# Changing a minibinder against a DUF1876 domain-containing protein

The starting design was an 86-residue helical minibinder that lay against both a helix and the strands of its target, a DUF1876 domain-containing protein.

Target: MAMKALLEWHIDLGFQEIGHRDTRTAVSLRLPDNTELHAEGHARKHPDDPRQTQVGEELAAARALNELARQLLAKAADDIEHATHIPAHPTM

Starting design: MKKFKVDPNISKKDLKKIIKEFKKVLKELIKKKKRSVAVQLEQAISNLEWYLEALDDDLTKDEKNQVLDLFQEEVDYIHDLLERHQ

Computed backbone of the complex, before any changes:
């Protein structure tokens, strides 16, 4: 017997260090209509402070998620406009 | 549209040309009010510009190849995106 049936979204985050300073985070999300959204965030750490690796990851991830949110808003605006034939500009 | 390949010996000038061509496509998508595709392409172009700037750093050969691979992956993503939304 299935324990649950619920709508879940899965955001995949991948982290990559480039050189000594740069953190890249790539995010992806597949929507129920099979649209796949891809965004990235980048952070550059100060070369004099090696303890900033986690801060770089946090900033890159935040920036990637912010870009994903922008893409979701654009997708939602298009979907609303298509369904209603009225221009839509949803904001966060 | 023309499909671009990133050769390991490609110049930054040629990488800039690729970005410029995608920016022309972005302008057309905006004119046609293709909002969702335009936002996705805009982000992808921004990623390409970041990779181009990363090549200005003092990178090892392996790190440079890593950046060029990322550039090619993003170019491939753009081509797939545009094919789906002709």
């Amino acid at each position: 017997m299935a324990m649950k049936a619920l709508l879940e979204w899965h955001i995949d985050l991948g982290f990559q260090e480039i050189g000594h300073r740069d953190t890249r985070t790539a995010v992806s999300l597949r929507l129920p209509d099979n649209t796949e959204l891809h965004a990235e965030g980048h952070a550059r750490k100060h070369p004099d402070d090696p303890r900033q690796t986690q801060v770089g990851e946090e900033l890159a991830a935040a920036r990637a998620l912010n870009e994903l949110a922008r893409q979701l808003l654009a997708k939602a605006a298009d979907d609303i406009e298509h369904a209603t034939h009225i221009p839509a500009h949803p904001t966060m | 549209m023309k499909k671009f390949k990133v050769d390991p010996n490609i110049s930054k000038k040629d990488l800039k040309k690729i970005i410029k061509e995608f920016k022309k496509v972005l302008k057309e998508l905006i004119k046609k009010k293709k909002r969702s595709v335009a936002v996705q392409l805009e982000q992808a172009i921004s990623n390409l510009e970041w990779y181009l700037e990363a090549l200005d750093d003092d990178l090892t050969k392996d790190e440079k190849n890593q950046v060029l691979d990322l550039f090619q992956e993003e170019v491939d993503y753009i081509h797939d995106l545009l094919e789906r939304h002709q």

All structures and binding outcomes here came from computational prediction, and none was measured.

The binder's second helix ran from Arg35, beside target Asp78 and Glu81, to Trp50 and Tyr51 on the target's strands. Its third helix also lay over the strands, placing Glu74 near the like-charged target Glu40. Each step altered the template, meaning the best design so far, and was compared with it.

## Step 1: E42I+N47Q+Y77L

E42I+N47Q+Y77L was predicted to be highly damaging. Binder Glu42 had formed a salt bridge with target Arg70, which isoleucine cannot do, while Asn47 had rested on target Glu40 and His42, and Tyr77 on target His38. The variant had no reliable placement, leaving the cause unresolved.

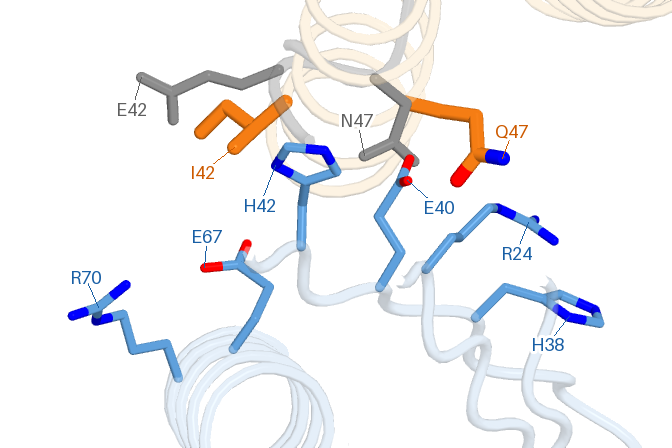
N47Q and E42I near target Glu40, His42 and Arg70, with old side chains gray, new ones orange and target residues blue. Each close-up shows one of several predicted models, with close polar atoms joined by dashes; the discussion ignores those that don't recur across predictions.

## Step 2: Y51E

Y51E was predicted to diminish binding sharply. Binder Tyr51 had hydrogen-bonded to target Arg24 and Glu40, and no dependable complex emerged without it. Glutamate probably crowded negative charge beside target Glu40 and binder Glu74.

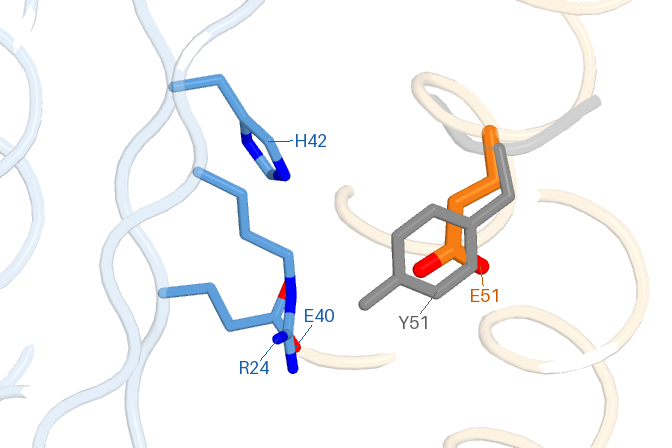
Y51E with target Arg24, Glu40 and His42.

## Step 3: S36Y

The predicted effect of S36Y was positive, and this design became the template. Binder Ser36 had offered a backbone hydrogen bond to target Asp78. Tyrosine instead lay against target Leu37, Ala74 and Lys75, plausibly covering greasy surface that serine could not reach. Binder Gln43 also traded its hydrogen bond to the target's Glu40 backbone for bonds to Glu67 and Gln71.

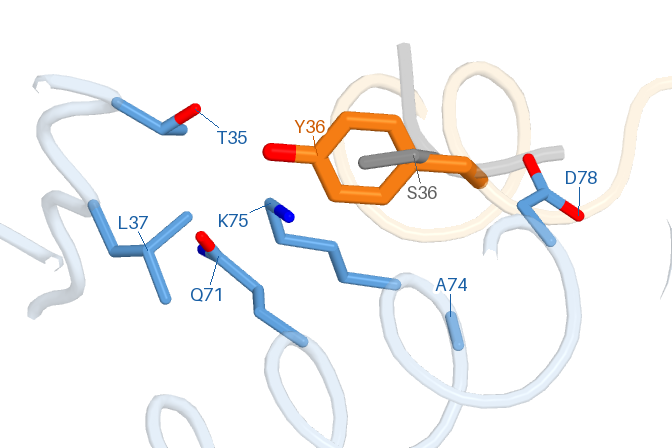
S36Y with target Leu37, Ala74, Lys75 and Asp78.

## Step 4: R35L+Q40L+N47K

R35L+Q40L+N47K was predicted to be severely damaging. Binder Arg35 had touched target Ala77, Gln40 target Gln71, and Asn47 target Glu40 and His42. Leucines may have suited this largely polar surface poorly, but the model could not place the variant with confidence.

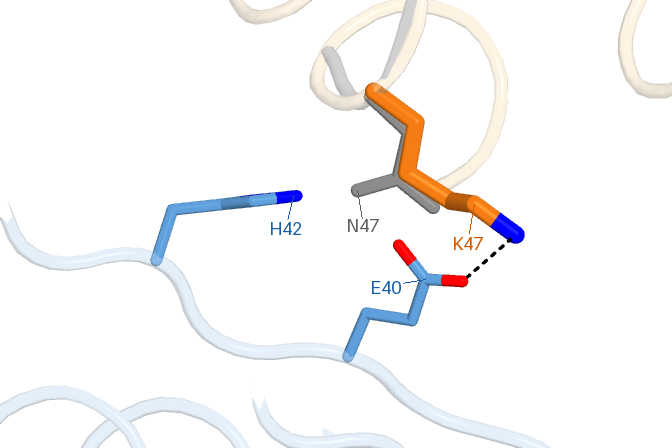
N47K with target Glu40 and His42.

## Step 5: R35N+Y36V+E53R

For R35N+Y36V+E53R, the predicted effect was strongly negative. Binder Glu53 had only grazed target Arg44, whereas Arg35 and Tyr36 had leaned on the target helix. Shortening those side chains perhaps weakened that end, although no trustworthy arrangement was available to show it.

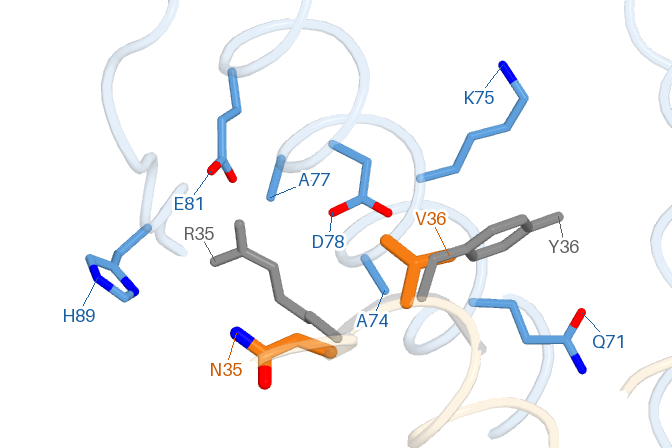
Y36V and R35N, overlaid on the earlier design's pose, near target Ala74, Lys75, Ala77 and Asp78.

## Step 6: Y51E

On the Tyr36 template, Y51E was again predicted to diminish binding greatly. It replaced the binder tyrosine that hydrogen-bonded to target Glu40, and the complex became uncertain. Binder Glu74 was still present, consistent with the same crowding of acids.

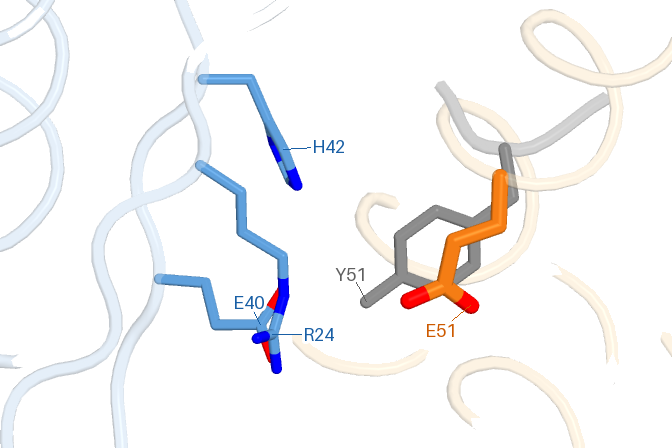
Y51E beside target Arg24, Glu40 and His42.

## Step 7: V39I

V39I was predicted to be very damaging. Binder Val39 had nestled against target Arg70, Gln71 and Ala74. The variant found no convincing position, which suggested little room there for even an extra carbon.

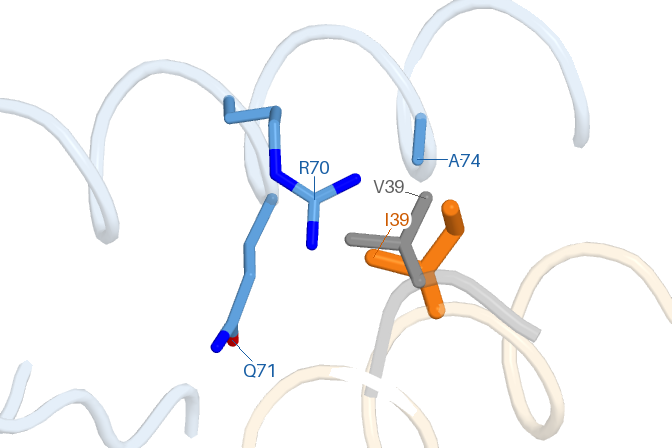
V39I with target Arg70, Gln71 and Ala74.

## Step 8: Q43N+A54L+R84K

The predicted effect of Q43N+A54L+R84K was heavily negative. The shorter binder Asn43 still touched target Glu67 but lost the hydrogen bonds to it and to Gln71. Leu54 reached target Ile18 and Asp22, possibly bringing unwelcome bulk beside an acid. Position 84 stayed clear of the interface.

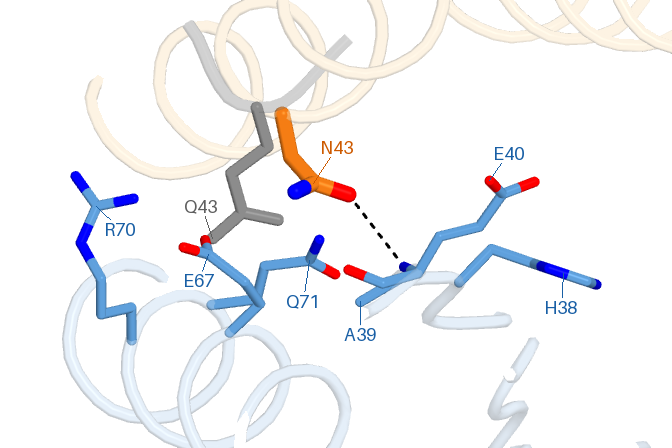
Q43N with target Glu67, Arg70 and Gln71.

## Step 9: R35P+Q43N+N47T

R35P+Q43N+N47T was predicted to diminish binding. Binder Pro35 gave up target Ala77 and only brushed Ala74, while Asn43 hydrogen-bonded to the target's Glu40 backbone instead of Glu67 and Gln71. Thr47 kept the asparagine's partners, so the other changes seemed likelier causes.

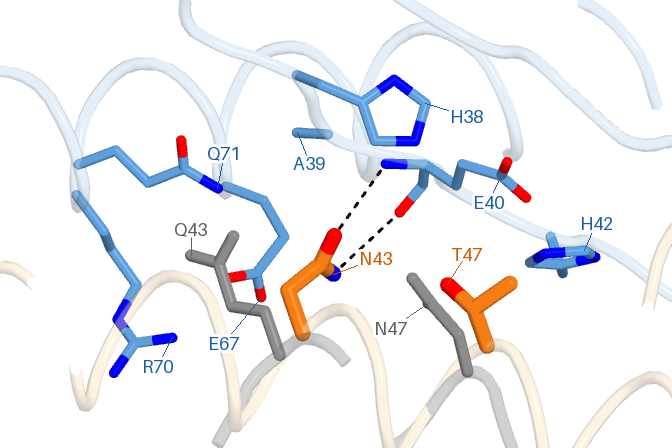
Q43N and N47T with target Glu40, His42, Glu67 and Gln71.

## Step 10: I30P+Y51E+E74K

I30P+Y51E+E74K was predicted to boost binding greatly, and all three changes entered the template. Binder Lys74 turned a repulsion from target Glu40 into a salt bridge. Glu51 gave up tyrosine's hydrogen bond and paired with target Arg24, though it remained near Glu40. Loop position 30 made no lasting contact before or after.

Y51E alone had been predicted to be damaging, so its companions mattered. Lys74 plausibly relieved the acidic cluster, but an effect of Pro30 on the binder's shape could not be excluded.

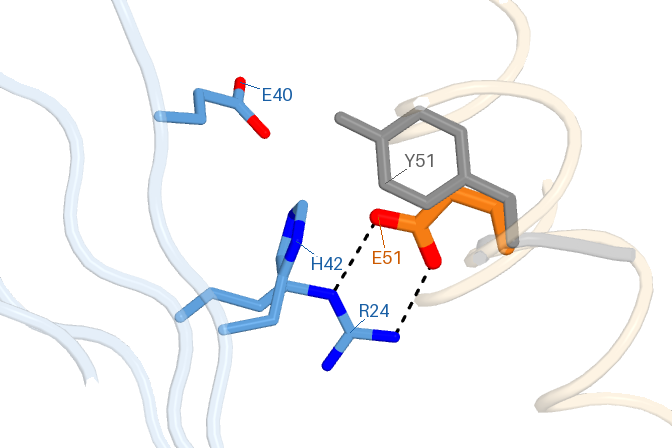
Y51E among target Arg24, Glu40 and His42.

## Step 11: W50N

W50N was predicted to be highly damaging. Binder Trp50 had spread across target Asp22, Arg24, His42 and Arg44, whereas asparagine reached only His42. Binder Gln43 also lost its bonds to the target helix, suggesting that the broad ring had helped seat the whole binder.

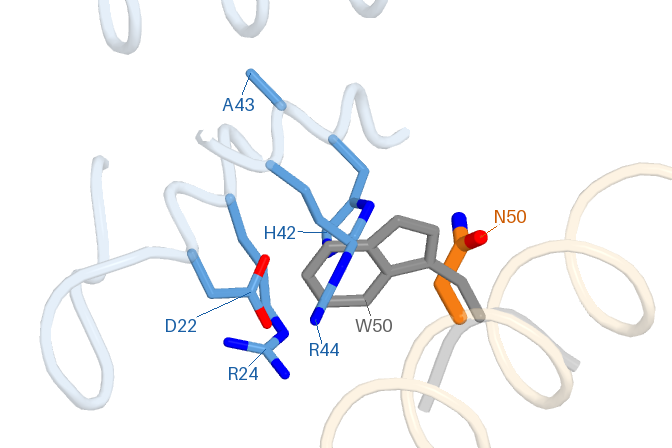
W50N with target Asp22, Arg24, His42 and Arg44.

## Step 12: Q43M

The predicted effect of Q43M was strongly negative. Methionine lay on target His38 and Ala39, abandoning glutamine's hydrogen bonds to Glu67 and Gln71. A long nonpolar side chain apparently fitted this polar spot badly.

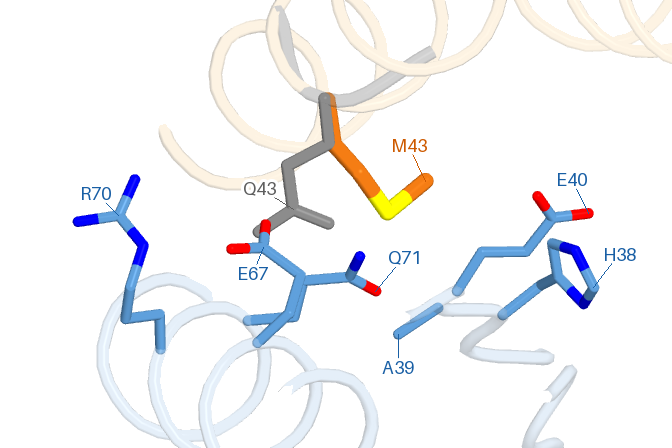
Q43M with target His38, Ala39, Glu67 and Gln71.

## Step 13: W50H

W50H was predicted to diminish binding. Histidine retained target Asp22, His42 and Arg44 and added a hydrogen bond to Asp22, but lost Arg24. Binder Gln43 again let go of the target helix. The penalty was milder than asparagine's, as expected if ring area mattered.

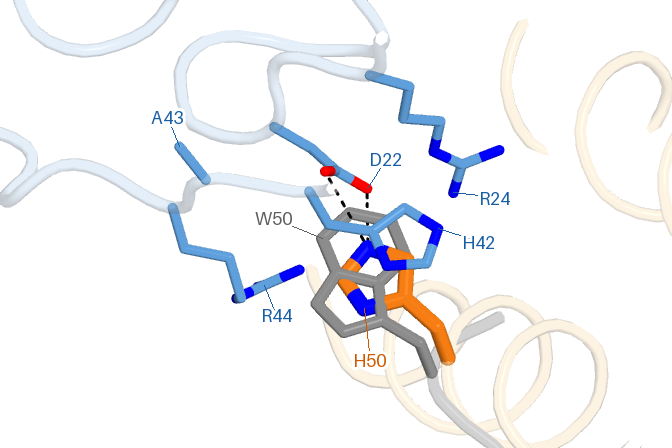
W50H with target Asp22, Arg24, His42 and Arg44.

## Step 14: Q43T

Q43T was predicted to be severely damaging. Threonine hydrogen-bonded to target Glu67 and Arg70, but both it and binder Gln40 lacked the earlier bonds to target Gln71. Its branched shape may have disturbed the fit, since binder Val39 also left target Arg70.

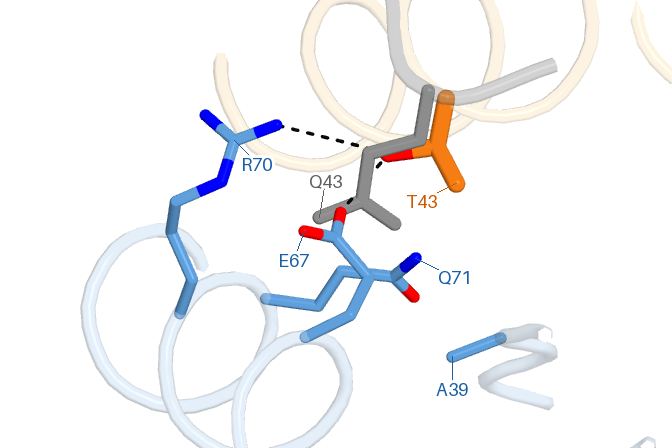
Q43T with target Glu67, Arg70 and Gln71.

## Step 15: E42Q+L70K+K74E

E42Q+L70K+K74E was predicted to diminish binding steeply. Binder Gln42 reduced the salt bridge with target Arg70 to a hydrogen bond, and Glu74 restored the repulsion from target Glu40. Binder Lys70 paired with that glutamate and still touched target Arg24, but lost leucine's contact with Gln16. The relocated positive charge apparently could not compensate.

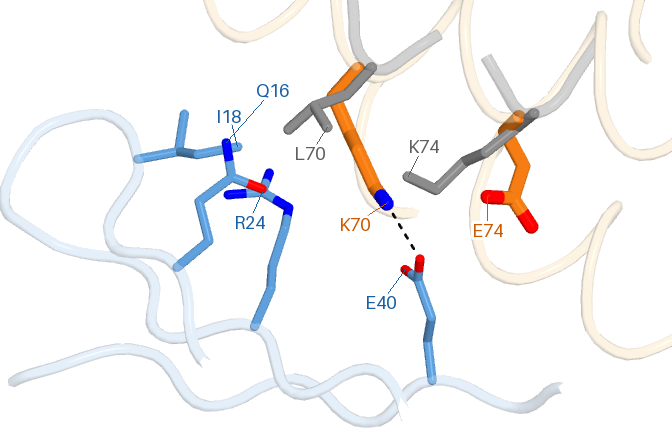
L70K and K74E with target Gln16, Arg24 and Glu40.

## Step 16: E42N+Q43G+N47A

E42N+Q43G+N47A was predicted to be tolerated, with no clear gain, so the template stayed. Binder positions 42 and 43 lost their salt bridge and hydrogen bonds, and Ala47 scarcely reached target Glu40. Binder Trp50 shifted toward target Glu40 and Gly41, while Glu53 met target Arg44.

These contacts did not readily explain the result. Perhaps small residues let the helix resettle, making an ill-fitting side chain at 43 costlier than none.

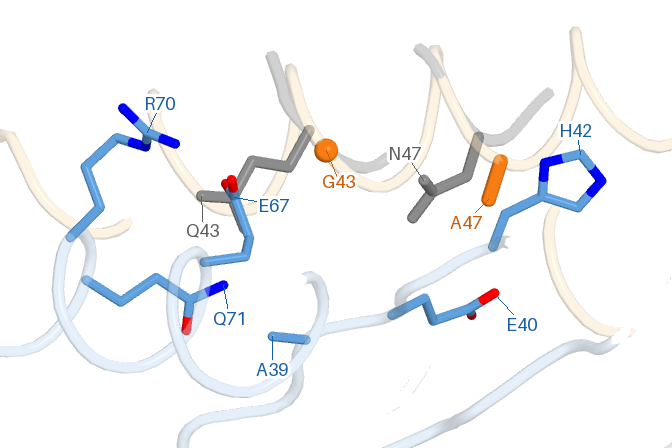
Q43G and N47A with target Glu40, His42, Glu67 and Gln71.

## Step 17: V67I

The predicted effect of V67I was neutral, and it was not kept. Either binder side chain rested on target Ile18, so the extra carbon seemed to add little. The salt bridge between binder Asp57 and target Arg44 disappeared without evident cost.

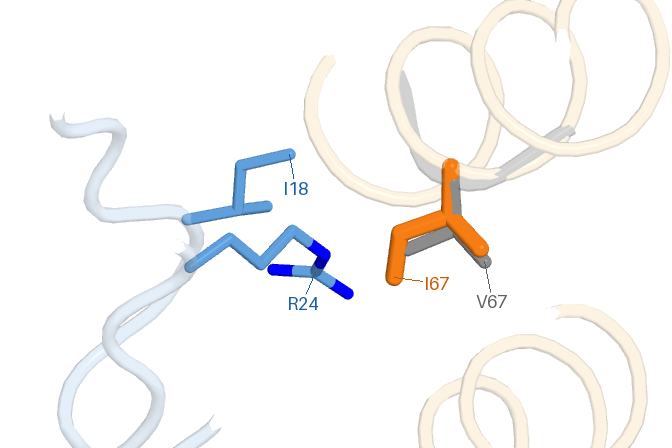
V67I with target Ile18 and Arg24.

## Step 18: R35S+E51M+A54V

R35S+E51M+A54V was predicted to be damaging. Binder Ser35 hydrogen-bonded to target Asp78 but lost arginine's salt bridges to Asp78 and Glu81. Met51 surrendered the pairing with target Arg24, and Val54 pressed on target Asp22. The lost charge pairs were the likeliest cause.

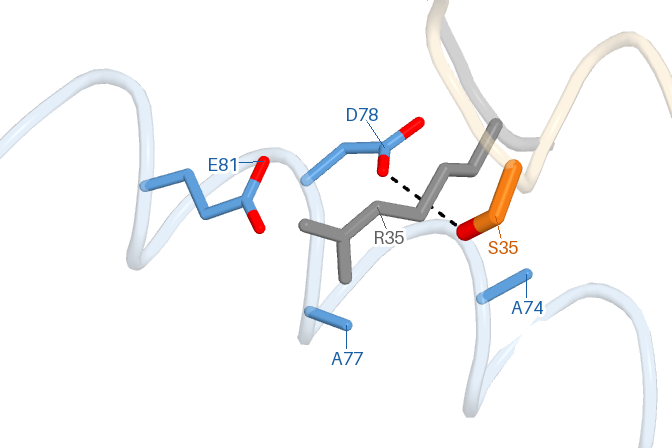
R35S with target Ala77, Asp78 and Glu81.

## The final design

The best design came from step 10 and carried I30P+S36Y+Y51E+E74K. It had a confidently modelled interface and was predicted to bind far better than the start.

Final design: MKKFKVDPNISKKDLKKIIKEFKKVLKELPKKKKRYVAVQLEQAISNLEWELEALDDDLTKDEKNQVLDLFQEKVDYIHDLLERHQ

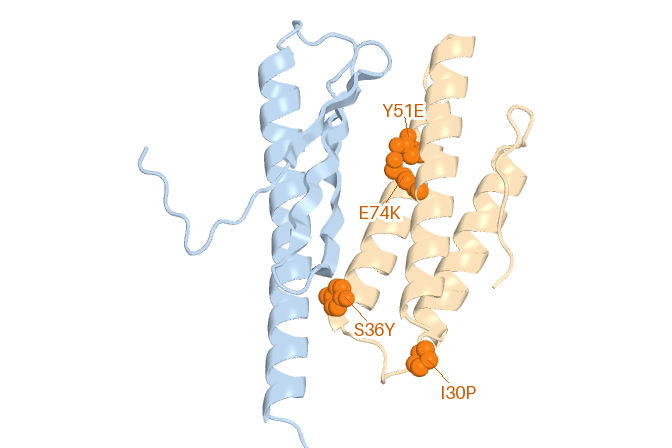
The final complex, with the target pale blue, the binder pale orange and side chains that differ from the start as orange spheres.

## What this target wants

The predictions favored large aromatic residues on the binder's second helix: Tyr36 against target Leu37, Ala74 and Lys75, and Trp50 across the strands. Between them, they preferred compact Val39 to isoleucine, and Gln43 to methionine or threonine. Glycine at 43 was tolerated alongside smaller residues at 42 and 47, so the template's polar contacts there appeared replaceable.

The predictions also favored complementary charges, although these were only changed in combinations: binder Arg35 near target Asp78 and Glu81, and binder Glu51 and Lys74 opposite target Arg24 and Glu40. They argued against shrinking Trp50, enlarging Val39, or placing acids at both 51 and 74 beside target Glu40.